Binder design against an organic solvent tolerance-like domain protein

The site posed a problem of mixed chemistry. A helix and the neighbouring strands presented greasy side chains and backbone groups, bordered by glutamates and arginines, so a binder had to cover nonpolar surface without stranding charges away from water. The target was an organic solvent tolerance-like N-terminal domain-containing protein from Alphaproteobacteria, possibly a single domain of it. All structures and outcomes here were computed by prediction, not measured, and real binding may differ.

Target sequence: MTKVGGNITRRLAVLAGCALVVAPPALAHRSQTVLTTVLWNAATSILEVTHRFHNADAEAWLSQQRTGGGAETIDISIVRNQAQVMLYVEGHFALTDSGRAIALQPLGAEIEGEALLIYQECRLAQPPKALAINNQIFRDVFEGQTNLVNVRLAQRTRTLIFSGADGVKKAEGLL

Starting binder, a 74-residue minibinder: MEVEIIVRIDPRGRVTFRVSGRMNEYEKKRLRRILRFLKAAAELAQGSDDPEQARDLLERAVAALEDFVEEVNA

The two are predicted to dock like this:
């Protein structure tokens, strides 16, 4: 498996650490996937959320918004463009804990190799107990979009997969 | 001793900062993200099709910075 920058390689390395092997290298090197990590940081009482996806997917979405996918070149390294993607992600990712919405606040974006990282967080008085997640990111853009959410609470990890017409999923069994 | 951050946004939306005080590596990383967020929000506000949304995003970036300063100095 060949990696370029910090995009698919980092996602696959995390999955391989869990003894998971993703599709063989014969697939297009740029899969239409968002990897989201939801991490409870007990030291700070912050629920940290990071979304990671390929720069080209973000650029494709921006192009559709501005030109319907026309000839305009979109450069995601321009921070104004990153802010637009931040707003889109905020509107397409939702968390609840025990039926109450978690108000994730954007905390910026950065480029790492060929990937865009979008950061969000929410301070909570106690660790979340019953997370429910809806990840719609880029599922309105790419028919084959598959989104992975890794939920990490304490020493336990749960992976949720969103594709097709999937809606809300619960991260059960985490505590 | 105390962390202070002075922010200036000029009429063109350029954001400049002066930062003093000491922070650990986690705090420095968070501050860097917040300052980049503030810059991105300020630039969006200069040309957004939805200026109310862009202003709201900028206000949230400022609030995140203010909360950060309060937390590191607590």
């Amino acid at each position: 498996m060949t990696k370029v920058g910090g995009n698919i390689t980092r996602r696959l390395a995390v999955l391989a650490g869990c003894a998971l092997v993703v599709a063989p290298p014969a697939l297009a090197h740029r899969s239409q996937t968002v990897l989201t990590t939801v991490l409870w940081n007990a030291a700070t009482s912050i629920l940290e959320v990071t979304h990671r996806f390929h720069n080209a997917d973000a650029e494709a979405w921006l192009s559709q918004q501005r030109t319907g996918g026309g000839a305009e070149t979109i450069d995601i390294s321009i921070v104004r463009n990153q802010a637009q993607v931040m707003l889109y992600v905020e509107g397409h990712f939702a968390l609840t804990d025990s039926g109450r919405a978690i108000a994730l606040q954007p905390l910026g974006a950065e480029i790492e190799g060929e990937a865009l990282l979008i950061y969000q967080e929410c301070r909570l008085a106690q660790p979340p107990k019953a997370l429910a997640i809806n990840n719609q990111i880029f599922r309105d853009v790419f028919e084959g979009q598959t989104n992975l959410v890794n939920v990490r609470l304490a020493q336990r990890t749960r992976t949720l997969i969103f594709s097709g017409a999937d809606g809300v999923k619960k991260a059960e069994g985490l505590l | 001793m105390e962390v202070e951050i002075i922010v200036r946004i000029d009429p063109r939306g350029r954001v400049t900062f002066r930062v003093s005080g000491r922070m650990n590596e986690y705090e420095k990383k968070r501050l860097r993200r917040i300052l980049r967020f503030l810059k991105a929000a300020a630039e969006l506000a200069q040309g957004s099709d939805d200026p109310e949304q862009a202003r709201d995003l900028l206000e949230r970036a400022v609030a995140a910075l203010e909360d950060f300063v309060e937390e590191v100095n607590a």

The binder met the site with two helices. The first, from Y26 to L44, crossed the target's strands around L107 and reached its helix at V79 to Q84. The second supplied Q53, L57, R60 and E71. Every edit was made in the binder, on the running best, which at first was the starting design.

Variant 1. With L44→A in place, the target was predicted to be engaged far worse than by the running best. In the binder's first helix, L44 had rested against R80, A83 and Q84 of the target's helix. With alanine, no reliable complex emerged. A methyl group probably could not fill the space that leucine had occupied, and the edit was dropped.

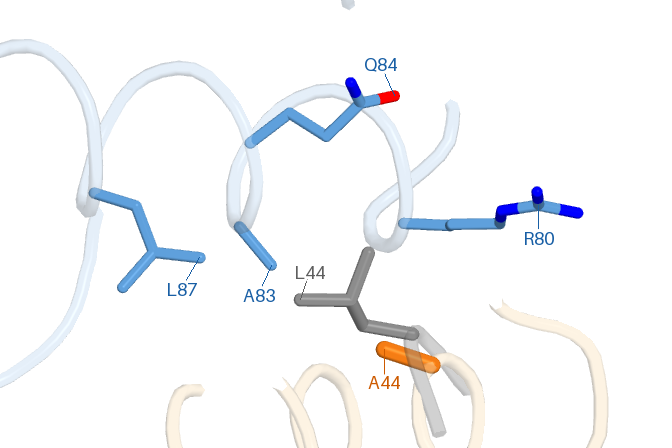
L44→A laid onto the earlier pose near target R80, A83, Q84 and L87, with the old side chain gray, the new one orange and target residues blue. In every panel, a dashed line is a polar contact in that particular model; only those that persist from model to model count as bonds in the text.

Variant 2. The R60→Q mutant was expected to bind far less avidly than the running best. From the second helix, R60 had formed a salt bridge with the target's E90 while lying against its P106. Glutamine still touched the proline, but the bridge was gone and the binder shifted. This suggested that contact with P106 could not make up for the missing charge, and arginine stayed.

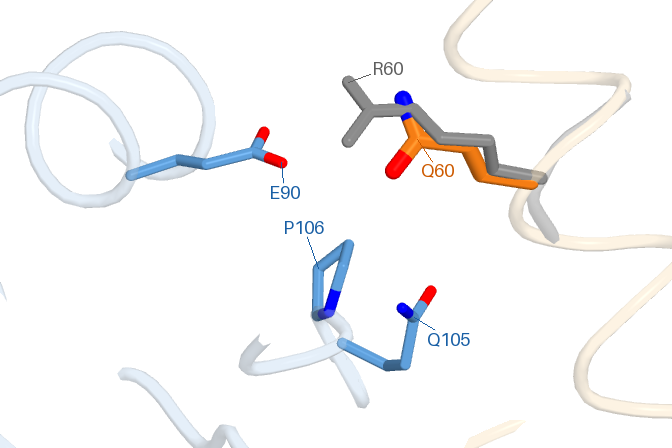
R60→Q near target E90, Q105 and P106, with the old binder laid onto the new pose.

Variant 3. The prediction for R60→S placed it far below the running best, and the binder could not be positioned with confidence. Serine has neither the charge to pair with the target's E90 nor much length to cover its P106, so both of arginine's roles were presumably lost.

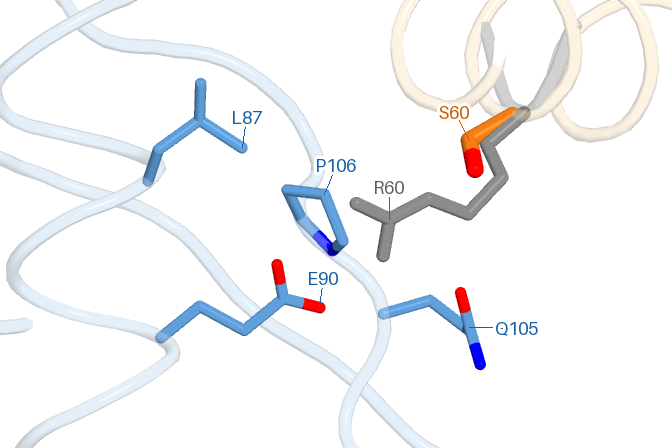
R60→S laid onto the earlier pose, beside target L87, E90, Q105 and P106.

Variant 4. The A40→E variant, modelled with the target, seemed a weaker binder than the running best. In the first helix, A40 had sat against the target's V79 and A83. Glutamate kept V79, left A83 and reached G108 and A109, hydrogen bonding to the A109 backbone, while the binder's L57 picked up the target's M86. The cost of partly burying a carboxylate in a tight, largely nonpolar spot may have outweighed these gains, and alanine was retained.

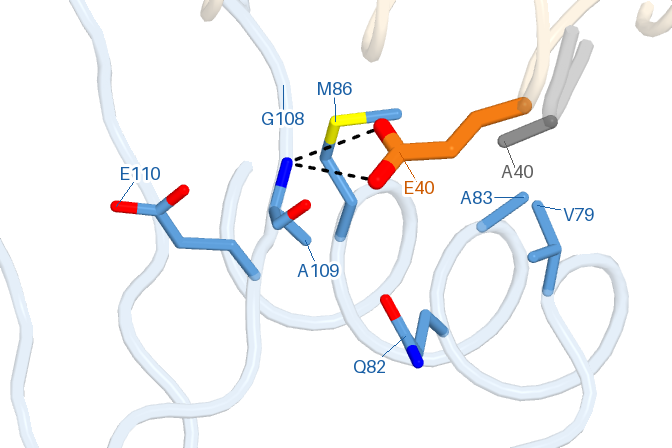
A40→E among target V79, Q82, A83, M86, G108, A109 and E110.

Variant 5. With A40→F in place, predicted engagement was worse than for the running best. The ring added the target's Q82 and M86 to alanine's V79 and A83, but the binder moved. Its Y26 lost the hydrogen bond to target E48 and its I34 left target L107, although Y26 found new packing on target A43, and binder R30 on target I46 and E121. Since a charged and a nonpolar replacement had both fared worse, size seemed the likelier constraint here.

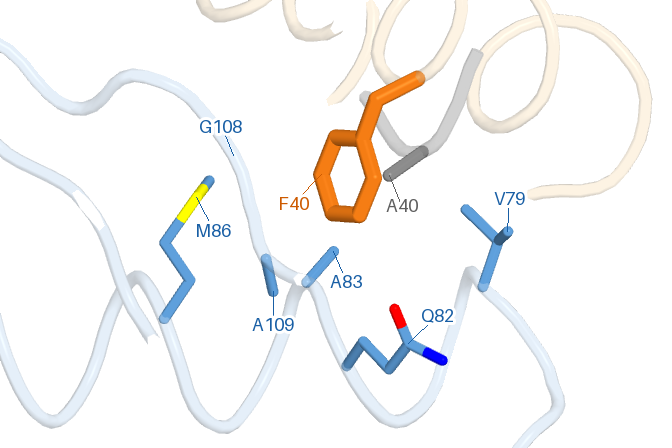
A40→F among target V79, Q82, A83, M86, G108 and A109.

Variant 6. The R60→I mutant was expected to bind much less avidly than the running best, and it gave no dependable binding geometry. Isoleucine might in principle cover the target's P106, but it offers nothing to the carboxylate of E90. Nonpolar bulk was apparently no substitute for a long, charged side chain.

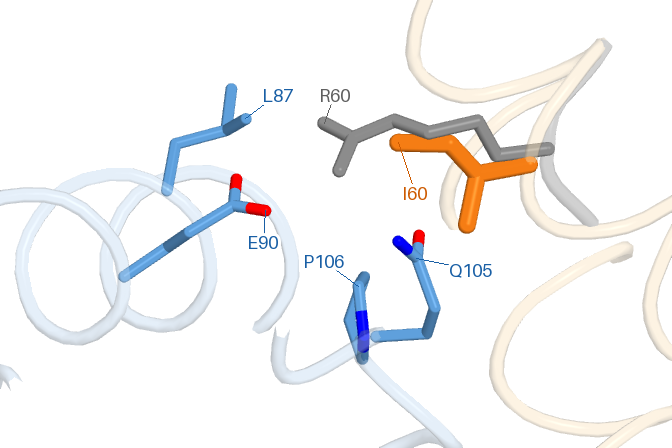
R60→I laid onto the earlier pose, beside target L87, E90, Q105 and P106.

Variant 7. R60→K ranked below the running best in the prediction. Lysine preserved both the salt bridge to the target's E90 and the contact with P106, though the binder shifted. The loss was smaller than with the uncharged replacements, consistent with positive charge mattering. Arginine's longer reach and broader hydrogen bonding group may explain the remaining gap, and it was kept.

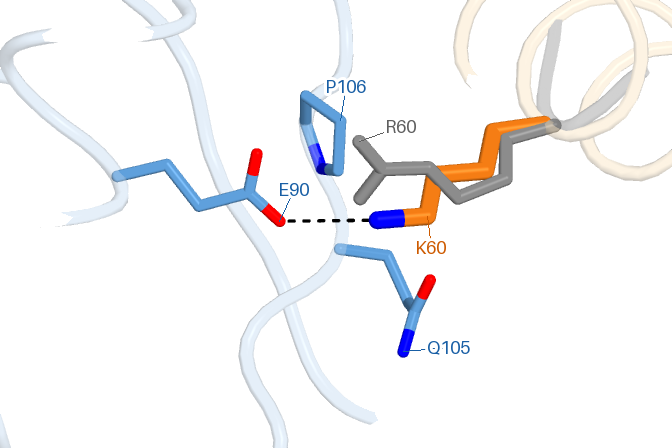
R60→K near target E90, Q105 and P106, with the old binder laid onto the new pose.

Variant 8. Modelled in the complex, the I34→M variant appeared to bind more weakly than the running best and was set aside. Both side chains lay against L107 on the target's strand, so the contacts did not explain the difference. Flexible methionine may simply have fitted less snugly than branched isoleucine.

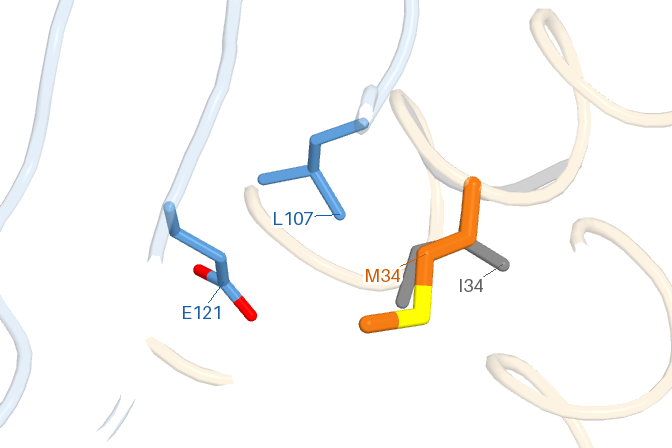
I34→M beside target L107 and E121.

Variant 9. With E71→Y in place, the target was predicted to be engaged about as well as by the running best. Near the end of the second helix, E71 had paired with the target's R123. Tyrosine instead leaned on T44 in a target loop, and the binder's placement changed. Either the salt bridge contributed little or the new packing offset its loss. The edit was not carried forward.

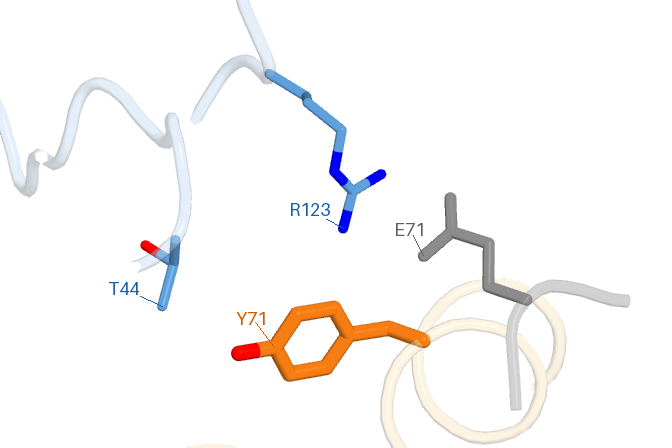
E71→Y with target T44 and R123.

Variant 10. The L57→F mutant was expected to bind more avidly than the running best, and replaced it. From the second helix, leucine had reached only the target's L87, whereas phenylalanine spread over A83, M86, L87 and P106. The ring plausibly filled a nonpolar hollow between the target's helix and strand. In the first helix, binder R33 gained packing on target L107 and binder I34 made a backbone-to-backbone hydrogen bond with it, while binder F37 and A40 lost target G108 and V79, respectively.

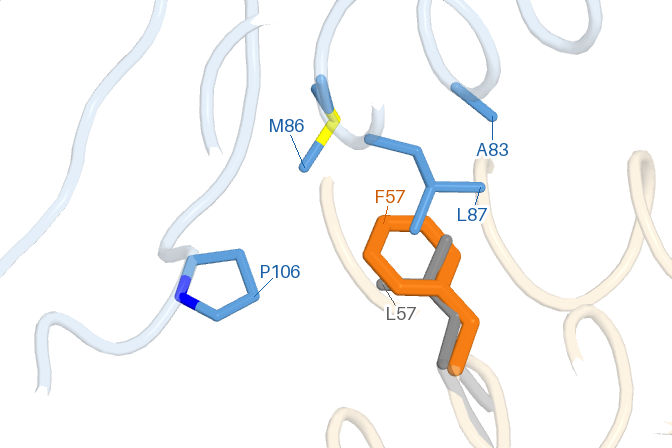
L57→F with target A83, M86, L87 and P106.

Variant 11. The prediction put R36→V far below the running best, which now carried F57. In that design, R36 of the first helix hydrogen bonded to the target's Q82 and the backbone of A109, and lay along E110. Valine merely touched A109, and the backbone bond between binder I34 and target L107 also disappeared. Leaving these polar groups without a partner was a likely cause, perhaps compounded by valine's poor fit in helices. The edit was discarded.

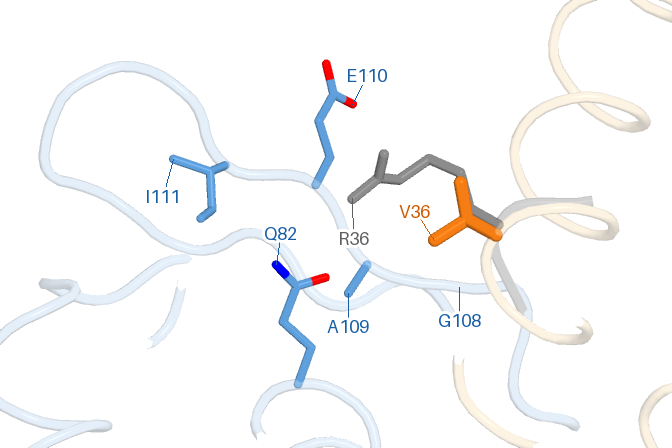
R36→V near target Q82, G108, A109, E110 and I111.

Variant 12. The R33→I variant, modelled with the target, seemed a stronger binder and became the running best, keeping F57. R33 had lain against the target's L107 and Y119 without forming a salt bridge. Isoleucine held those contacts and added G108, so a compact hydrocarbon probably suited this strand surface better than an unpaired charge. Binder F37, A40 and L44 regained target G108, V79 and R80, respectively, although the I34 backbone bond to target L107 was lost.

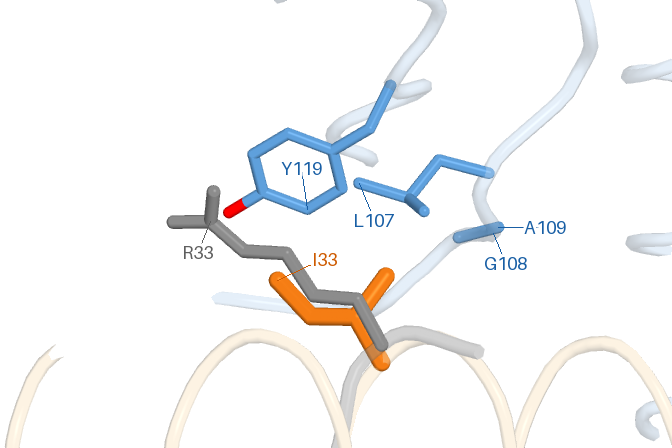
R33→I with target L107, G108, A109 and Y119.

Variant 13. With I34→F in place, predicted engagement was far worse than for the running best. Isoleucine had rested on the target's L107, but the ring only grazed L107 and E121. Binder R32 lost its salt bridge to target E110, and binder I33 and A40 came away from target G108 and V79. Together with the methionine result, this pointed to a need for isoleucine's compact shape, and I34 remained.

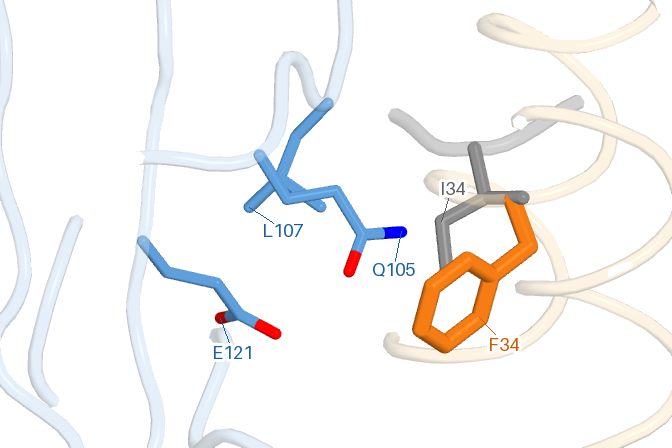
I34→F near target Q105, L107 and E121.

Variant 14. The F37→N mutant was expected to bind about as avidly as the running best and was not adopted. In the middle of the first helix, F37 had covered the target's M86, P106, L107 and G108. Asparagine kept all but P106, while binder A40 lost target A83 and binder E43 lost its packing on target R80. The contacts did not explain why so drastic a swap was tolerated, though F57 also covered M86 and P106 and may have compensated.

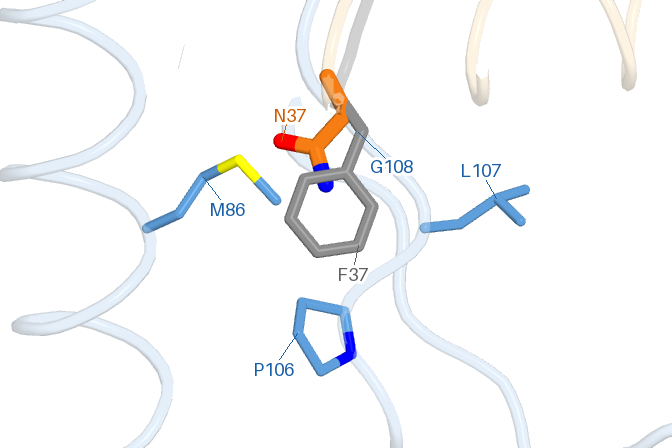
F37→N with target M86, P106, L107 and G108.

Variant 15. A40→E, now made alongside I33 and F57, fell far below the running best in the prediction. Alanine had again been seated on the target's V79 and A83, and this time glutamate yielded no credible placement. The penalty was larger than on the starting design, possibly because the revised interface had less freedom to accommodate a long, charged side chain.

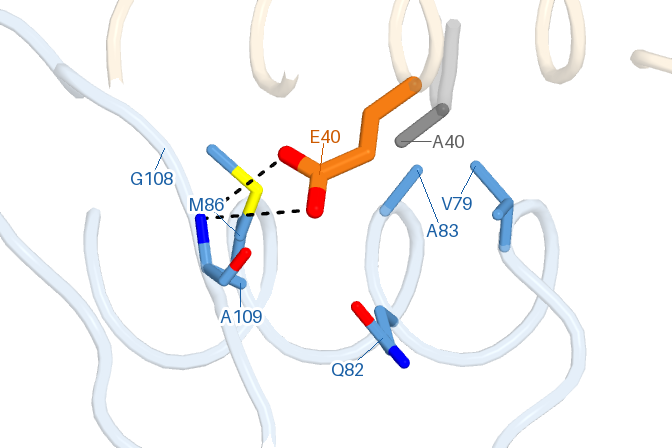
A40→E laid among target V79, Q82, A83, M86, G108 and A109.

Variant 16. Modelled in the complex, the R36→N variant appeared to bind more strongly and became the running best, with I33 and F57 retained. Arginine had by now been hydrogen bonding to the target's A109 backbone and lying along E110. Asparagine gave up E110, kept the A109 bond and added one to Q82. As the binder shifted, its E43 gained a backbone hydrogen bond with target R80 and its L44 left that residue. Set against valine, this suggested that the position needed hydrogen bonding more than charge.

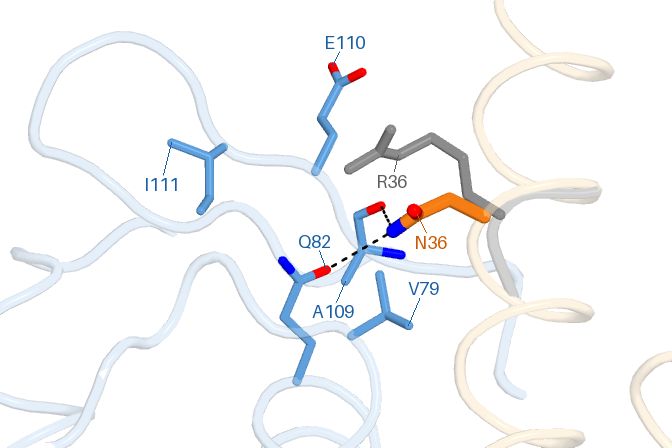
R36→N near target V79, Q82, A109, E110 and I111.

Variant 17. With R32→N in place, the target was predicted to be engaged about as well as by the running best. R32 had formed a salt bridge from the first helix to the target's E110, whereas asparagine made no persistent contact. The binder shifted and its K29, a helical turn away, paired with E110 instead, which may explain the even result. R32 was kept.

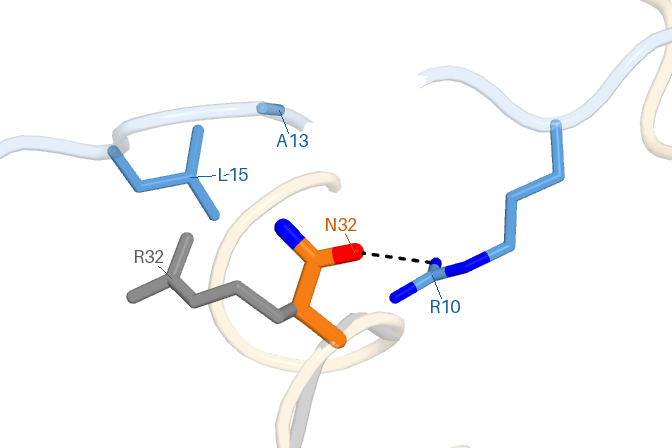
R32→N with target R10, A13 and L15, the old binder laid onto the new pose.

The best design overall was variant 16, combining R33→I + R36→N + L57→F. It was predicted to bind far better than the starting design, with a confidently modelled interface.

Final binder: MEVEIIVRIDPRGRVTFRVSGRMNEYEKKRLRIILNFLKAAAELAQGSDDPEQARDFLERAVAALEDFVEEVNA

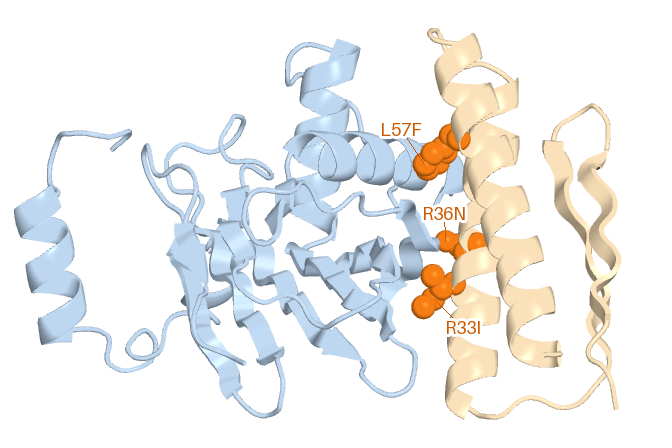
The whole final complex, with the target pale blue, the binder pale orange and the side chains that differ from the start as orange spheres.

For this target, the predictions favored nonpolar side chains matched to the available space: phenylalanine at binder position 57 over the target's A83, M86, L87 and P106, isoleucine at 33 and 34 against its L107 strand, leucine at 44 on its helix, and a small alanine at 40 beside its V79 and A83. Among polar positions, they favored arginine at 60 for the target's E90 and asparagine at 36 for its Q82 and A109 backbone.

They disfavored enlarging position 40, shrinking 44, putting methionine or phenylalanine at 34 or valine at 36, and replacing R60, even with lysine. Binder positions 32, 37 and 71 each tolerated the one replacement tried, though the target's E110 kept a positive partner when R32 was removed. Binder Y26, R30, E43 and Q53 also touched the target but were never varied, so their importance remained untested.